# Fitting a two-helix minibinder to a PIN domain

A tryptophan stands on one of the target's helices, at the end of a row of histidine, arginine and valine side chains. This row, with nearby strands, loops and helices, forms the site on a PIN domain-containing protein from Propionibacteriaceae that a 65-residue minibinder is modelled to cover. The structures and binding effects described here may be plausible, but all are computed and none is measured.

Target sequence: MFPDTTVLINFALVDEMPLLGQLVANNGSWCGTVASECDDQASKQGLPHMRDAHDIFGEPLRLETPAEFVNFRLNQDFFRQASTNPDATHAGESETLAILTSRSIKSVVVSDDEGVPLRLANLDVSPTIQATTSWHFFRVAYWKGHITETRLWEIRRILLGKKRGCPDEVRDRARFAEWIKPPS

Starting binder sequence: MDENFIEILKLAFKDNIKKFKRLLKEYKKLDKSDDKEAKKKKKKVKKKLKALFKFIQYMAEFLKN

Folding the sequences together gives this model.
Amino acid sequence: MFPDTTVLINFALVDEMPLLGQLVANNGSWCGTVASECDDQASKQGLPHMRDAHDIFGEPLRLETPAEFVNFRLNQDFFRQASTNPDATHAGESETLAILTSRSIKSVVVSDDEGVPLRLANLDVSPTIQATTSWHFFRVAYWKGHITETRLWEIRRILLGKKRGCPDEVRDRARFAEWIKPPS
Amino acid sequence: MDENFIEILKLAFKDNIKKFKRLLKEYKKLDKSDDKEAKKKKKKVKKKLKALFKFIQYMAEFLKN
């Protein structure tokens, strides 16, 4: 499992870095750009617990070969065309996908960037690389009993208050209550 | 693969199917308009629909194995 910085910020904002570690267990890894972004954001946003990601994900992987640097640039170009934010570098997700594809690593990417599943479909690298989001982790944590429904409702309040991208279902109590029900 | 990851991926699969259905409804609504802005937005939504459908197929294949 490979996180991006968007997911780490969300878990830190809601003070659930230990929950992330519990859900990831010993199956976490990450890339050098995400690790650098994590440390930078921990300082800039006053979220020191983001640094716990080093214990969760371990020593980061880094771009190594010319092919990996080419793939990194191609990923950046794709994300920039898909993004409405011209100042975004997309370096974290671009490096992550370049390493996973170039080294044929079977993995799950955790990202709240909607461009990630679109890039994976465009690259034709599935089924070996998959994508999920912060909210998939929060909902599964609730289903497993690690957090209560009340806690999950508070998590949405914190994230919406911090202007984080959230699914539309979290914006309305009736939609939220139906949306979080375990499958049956 | 870890059981937590499989559960998370199964949830993501269902969510992507729901997202696809919502985008398809939006596409059909835009397809009824002759407005220039609606045509441009329709093209963007169609591109997203195609990519999301392919990704859902890949998720189904991954979960089957």

Each variant is made from the best design so far, called the parent sequence, and is compared with it.

## Along the first helix

Binder Lys19 forms a salt bridge with target Glu114. What does Lys19→Phe do?

Prediction: The variant is disfavored by the calculation. The ring packs against target Glu114 and Leu118, but the salt bridge is gone, as is another between binder Arg22 and target Glu169. The new packing apparently does not repay these losses.

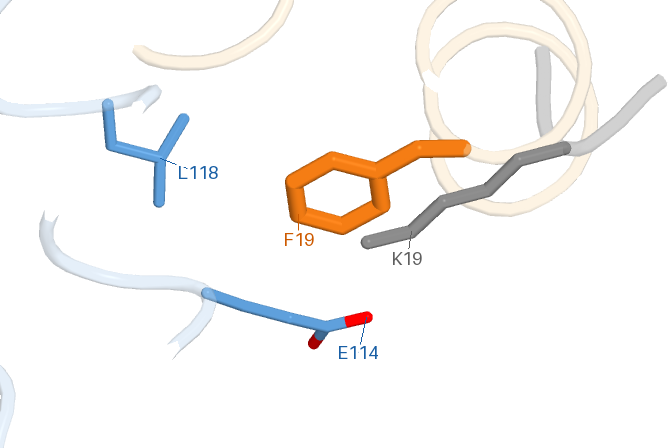
Lys19→Phe beside target Glu114 and Leu118, with the old side chain gray, the new one orange and target residues blue. The close-ups each come from a single predicted structure, whose polar contacts are dashed; the description keeps to bonds found in a majority of the models.

Near the start of the same helix, binder Phe5 rests against target Met1, Val24 and Asn27. How does Phe5→Ile fare?

Prediction: It is predicted to boost binding, and Ile5 enters the parent sequence. Isoleucine keeps the contacts with target Met1 and Asn27 and gives up Val24. A compact hydrophobic side chain may sit more comfortably here, though the contacts alone do not explain the gain.

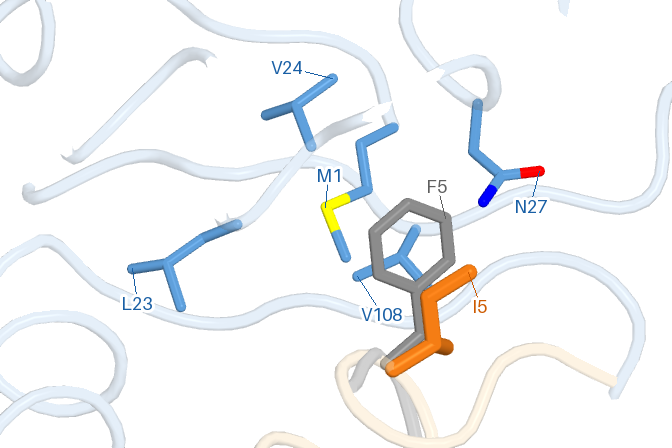
Phe5→Ile with target Met1, Leu23, Val24, Asn27 and Val108.

Binder Leu11 lies against target His136, Arg139 and Trp143, the tryptophan of the helical row. What follows from Leu11→Gly?

Prediction: The calculation finds essentially no change, and the parent keeps its leucine. Gly11 makes a backbone hydrogen bond with target Arg139, while binder Asp2 gains a hydrogen bond to target Asn27. These may offset the missing side chain in this particular model.

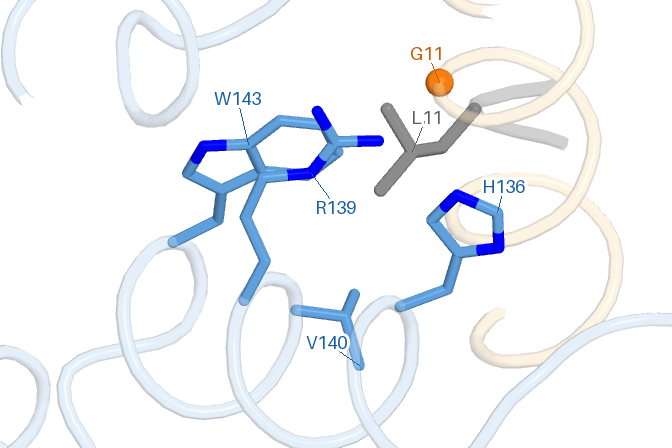
Leu11→Gly with target His136, Arg139, Val140 and Trp143.

## Charged and hydrophobic contacts on both helices

On the second helix, binder Ala51 grazes target Leu118 and Ala121, while binder Lys54 packs on Ala121 and pairs with target Asp124. What is the effect of Ala51→Asp/Lys54→Glu?

Prediction: The pair is predicted to destabilize the complex. Asp51 meets target Leu118, Glu54 loses the salt bridge, and binder Phe55 slips away from target Leu120 and Gln130. Placing a carboxylate against leucine and breaking an ion pair could both be costly, and this variant cannot separate them.

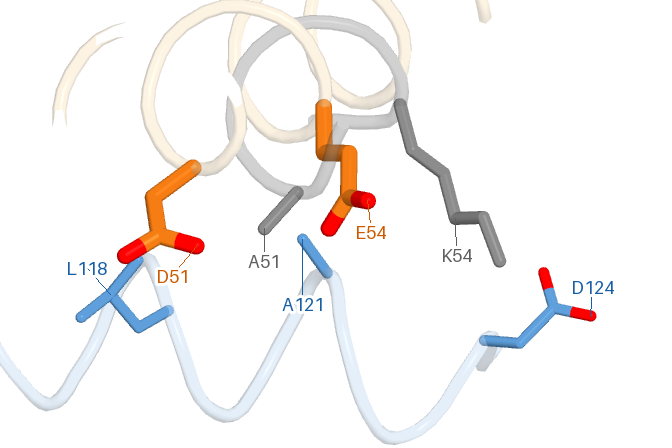
Ala51→Asp/Lys54→Glu with target Leu118, Ala121 and Asp124.

Back on the first helix, what happens when Leu11→Phe enlarges the binder side chain that meets target His136, Arg139 and Trp143?

Prediction: A large predicted loss follows. Phenylalanine keeps those partners and also reaches target Val140 and Pro183, so lost contacts are not the explanation. The rigid ring may fit this surface less well than leucine, despite touching more of it.

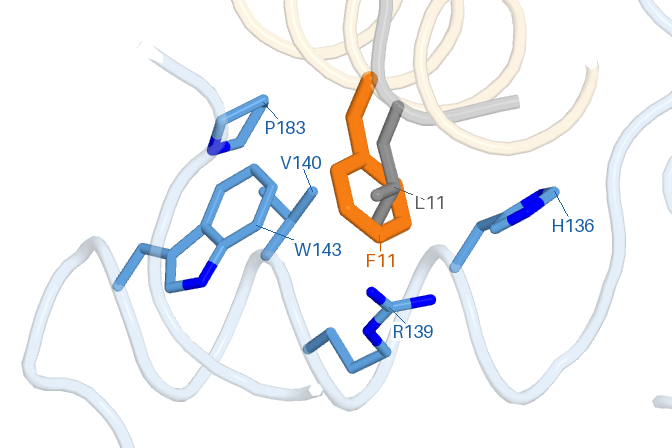
Leu11→Phe with target His136, Arg139, Val140, Trp143 and Pro183.

Binder Glu7 packs on target Val140 and forms a salt bridge with target Lys144, while binder Lys14 only brushes target Pro183. How does Glu7→Gly/Lys14→Glu compare with the parent?

Prediction: It is strongly disfavored by the calculation. Gly7 loses the salt bridge and most of the contact with Val140, and Glu14 stays at the fringe. The lost ion pair and glycine's poor helix propensity are plausible causes, but the charge reversal at position 14 may contribute.

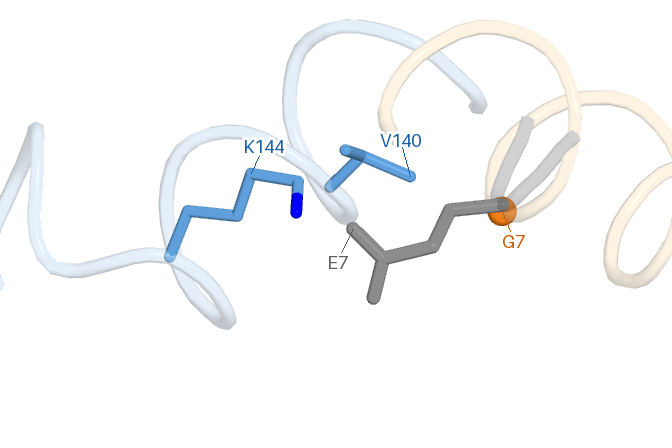
Glu7→Gly with target Val140 and Lys144.

What if Glu7→Asp shortens the binder's contact with target Val140 and Lys144 by one carbon?

Prediction: Computed binding is about the same, and Glu7 stays. Aspartate lets go of Val140 but still pairs with Lys144. This suggests that the negative charge matters more here than the length of the side chain.

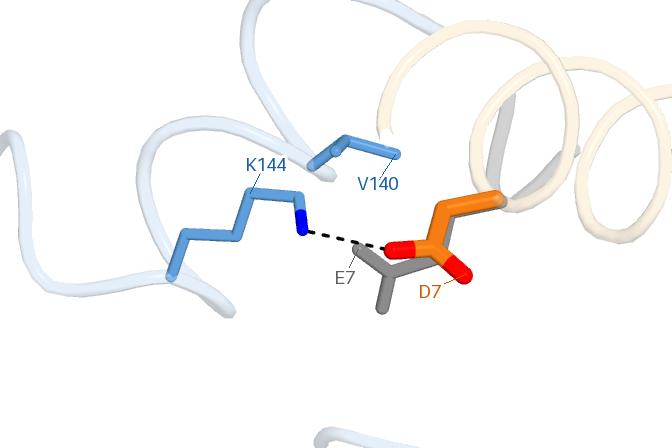
Glu7→Asp with target Val140 and Lys144.

On the second helix, binder Tyr58 hydrogen-bonds to target Asp124 and the backbone of Val125, packs on Pro127, and shares a backbone hydrogen bond with Gln130. What does Tyr58→Asp do?

Prediction: The mutation is predicted to stabilize the complex, and Asp58 joins Ile5 in the parent sequence. The aspartate hydrogen-bonds to target Ser126 and packs against Ser126 and Pro127, while binder Ala51 settles onto target Leu118. A short polar side chain may let the helix seat better, enough to outweigh the like charge of nearby target Asp124.

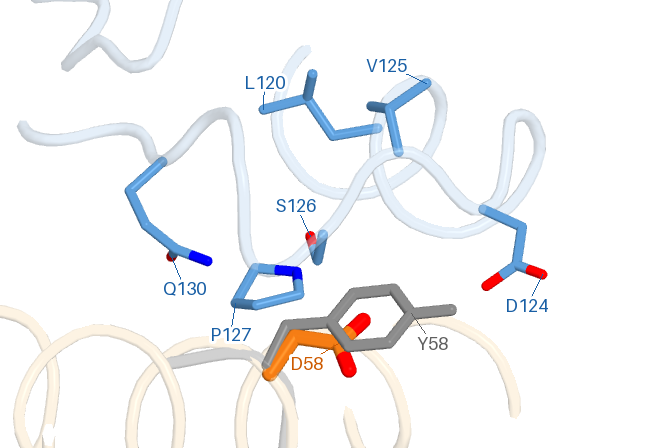
Tyr58→Asp with target Leu120, Asp124, Val125, Ser126, Pro127 and Gln130.

## The middle of the first helix

Binder Ile8 nestles among target Thr132, Phe137 and Val140. What is the result of Ile8→Phe?

Prediction: It is predicted to diminish binding sharply. Phe8 retains those neighbors and extends to target Met1 and Leu23, but binder Ala12 loses target His136 and binder Arg22 loses its salt bridge to target Glu169. The extra bulk probably shifts the helix out of its preferred position.

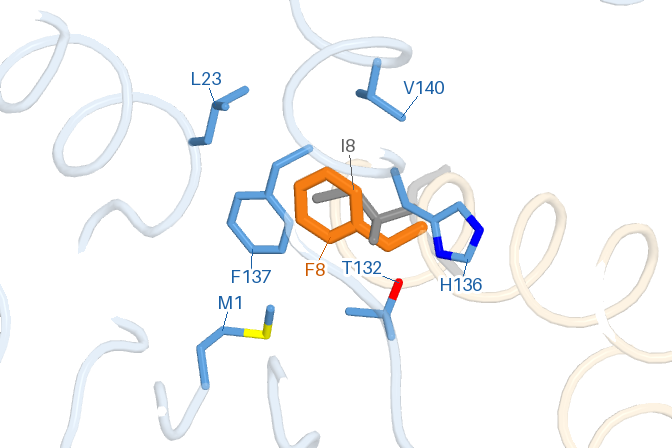
Ile8→Phe with target Met1, Leu23, Thr132, His136, Phe137 and Val140.

Binder Lys19 still pairs with target Glu114, and binder Leu49 has no steady contact with the target. How does Lys19→Phe/Leu49→Ile fare?

Prediction: The result is a predicted loss. Phe19 packs only on Glu114, and Ile49 remains out of contact. As with Lys19→Phe alone, the ring seems to find too little hydrophobic company to replace the salt bridge, although an effect of Ile49 cannot be excluded.

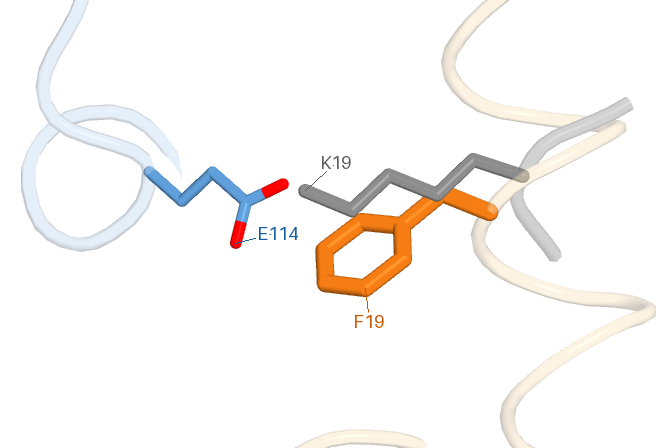
Lys19→Phe with target Glu114.

With Asp58 now in the parent, binder Leu11 still packs on target His136, Arg139 and Trp143. What does Leu11→Gly do in this setting?

Prediction: This time the calculation disfavors it heavily. Gly11 hardly reaches those residues and lacks the earlier backbone bond to Arg139. Binder Asn4, Glu7 and Ile8 also lose packing on target Lys144, Val140 and Thr132, respectively. Glycine seems tolerable only when the pose supplies compensating contacts, so a neutral result need not transfer between parents.

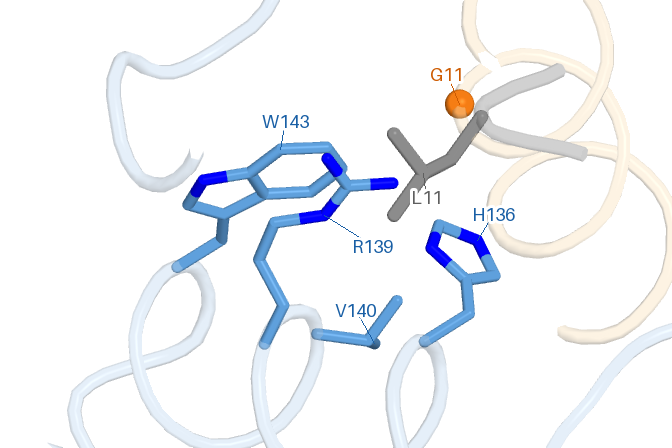
Leu11→Gly with target His136, Arg139, Val140 and Trp143.

## The second helix and its neighbor

Near the binder's C-terminus, Phe62 lies across target Lys106, Thr128 and Gln130. What comes of Phe62→Leu?

Prediction: The change is predicted to diminish binding. Leucine holds on to Gln130 alone. The broad face of phenylalanine probably spans this stretch of loop and strand in a way the smaller side chain cannot.

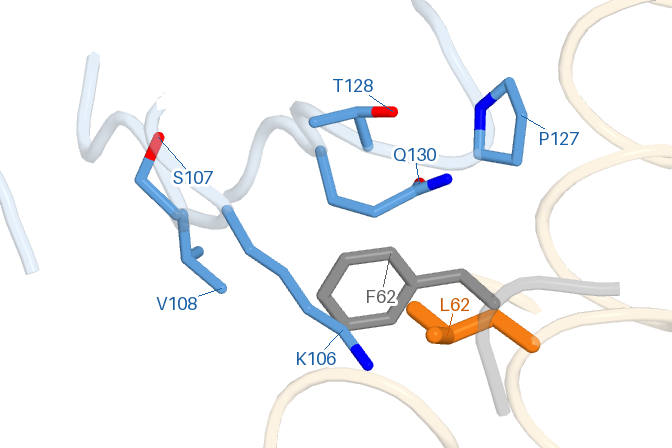
Phe62→Leu with target Lys106, Ser107, Val108, Pro127, Thr128 and Gln130.

On the neighboring helix, binder Ile8 touches target Thr132, Phe137 and Val140, and binder Leu11 touches target His136, Arg139 and Trp143. What happens when Ile8→Phe/Leu11→Gly enlarges one and removes the other side chain?

Prediction: The complex is predicted to be greatly destabilized. Phe8 reaches target Met1 and Leu23 but leaves Thr132, and Gly11 keeps only faint contact with the helical row. Each mutation alone is a large predicted loss in this parent, and the space freed at position 11 apparently does not make up for the bulk at position 8.

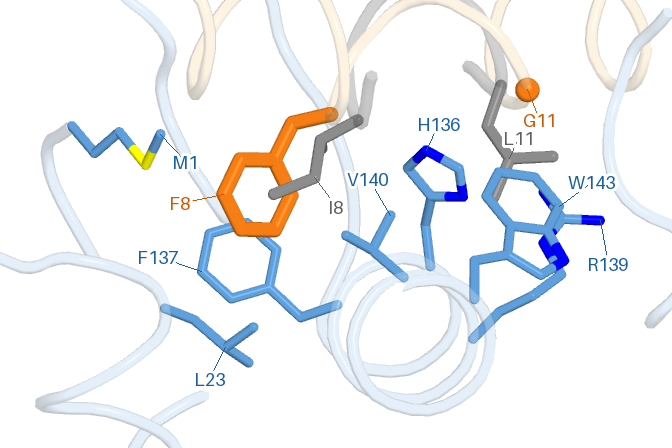
Ile8→Phe/Leu11→Gly with target Met1, Leu23, His136, Phe137, Arg139, Val140 and Trp143.

Binder Lys25 makes no lasting contact with the target, whereas binder Phe62 covers target Lys106, Thr128 and Gln130. What is expected of Lys25→Ala/Phe62→Leu?

Prediction: The calculation disfavors the pair. Ala25 stays clear of the target, and Leu62 again keeps only Gln130. Since Phe62→Leu alone behaves similarly, the missing ring is the likely cause.

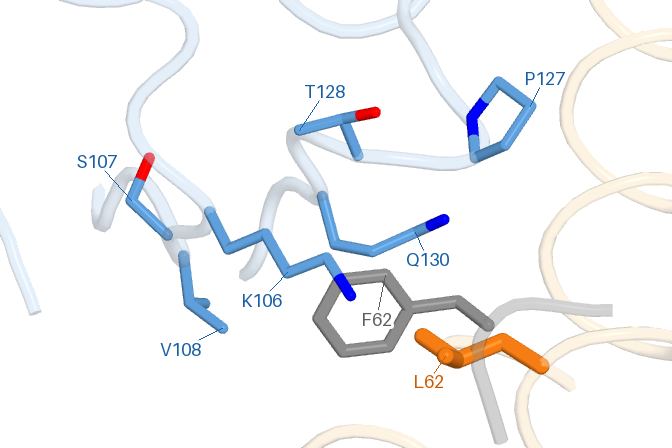
Phe62→Leu with target Lys106, Ser107, Val108, Pro127, Thr128 and Gln130.

Binder Lys19 forms its salt bridge with target Glu114, and binder Lys48, on the other helix, just skims target Leu118. How does Lys19→Phe/Lys48→Trp compare with the parent?

Prediction: It is a predicted gain, and both mutations enter the parent sequence. Trp48 packs on target Ala82 and Leu118, and Phe19 on Glu114 and Leu118. Binder Arg22 takes over the salt bridge to Glu114, although binder Asn4 loses its hydrogen bonds to target Leu23 and Lys144. The two aromatic side chains may together shield Leu118 while Glu114 keeps a charged partner. The earlier Phe19 variants suggest that Trp48 makes the difference, but it is never tested alone.

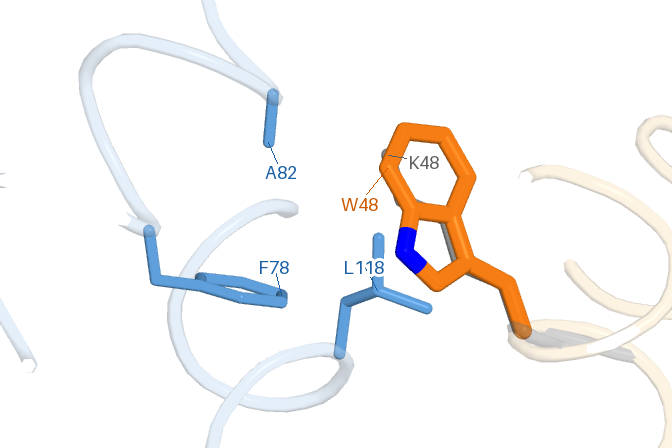
Lys48→Trp with target Phe78, Ala82 and Leu118, the old binder laid onto the new pose.

In this parent, binder Ile8 contacts target Thr132, His136, Phe137 and Val140, and binder Leu11 contacts target His136, Arg139 and Trp143. What does Ile8→Phe/Leu11→Gly do now?

Prediction: It is again predicted to diminish binding greatly. Phe8 trades Thr132 for target Met1 and Leu23, and Gly11 has no contact with Trp143. Binder Glu3 loses a salt bridge to target Lys144, and binder Asp15 swaps its hydrogen bond to target His136 for a salt bridge with Arg139. The aromatic pair at positions 19 and 48 does not seem to rescue disturbed packing here.

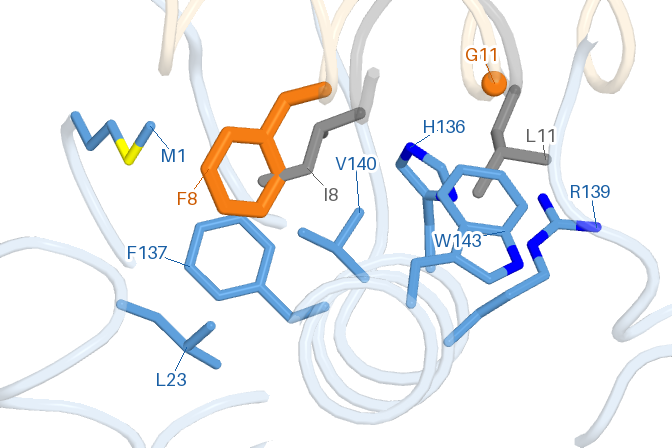
Ile8→Phe/Leu11→Gly with target Met1, Leu23, His136, Phe137, Arg139, Val140 and Trp143.

## The whole interface

The best design carries Phe5→Ile/Lys19→Phe/Lys48→Trp/Tyr58→Asp. The calculation strongly favors it over the starting binder and models its interface with confidence.

Final binder sequence: MDENIIEILKLAFKDNIKFFKRLLKEYKKLDKSDDKEAKKKKKKVKKWLKALFKFIQDMAEFLKN

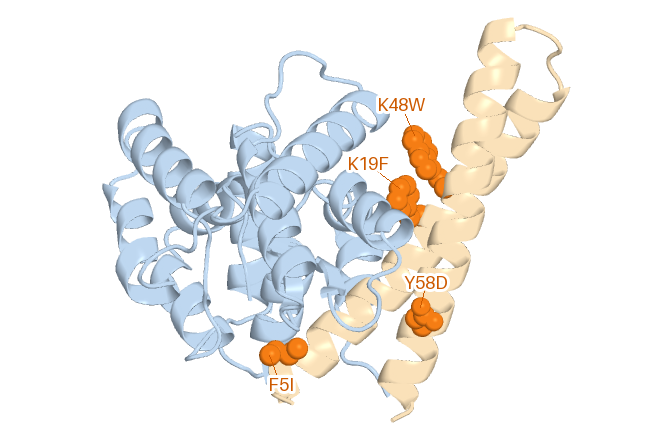
The final complex, with the target pale blue, the binder pale orange and the side chains that differ from the start shown as orange spheres.

The predictions favor medium-sized aliphatic side chains along the binder's first helix: Ile5 against target Met1, Ile8 among target Thr132, His136, Phe137 and Val140, and Leu11 against target His136, Arg139 and Trp143. They also favor aromatic residues together at binder positions 19 and 48, around target Leu118, with binder Arg22 pairing with target Glu114.

On the second helix, the calculation prefers aspartate to tyrosine at position 58, beside target Ser126, and phenylalanine to leucine at position 62, which rests on target Pro127 in the final model. Complementary charges appear useful at the margins, with an acidic binder residue near target Lys144 and binder Lys54 opposite target Asp124.

The predictions argue against phenylalanine at binder position 8 or 11, relying on glycine at 11, and Phe19 without Trp48. They also disfavor making positions 51 and 54 acidic together, and combining Gly7 with Glu14. On this target, a side chain that touches more residues is not necessarily predicted to bind better.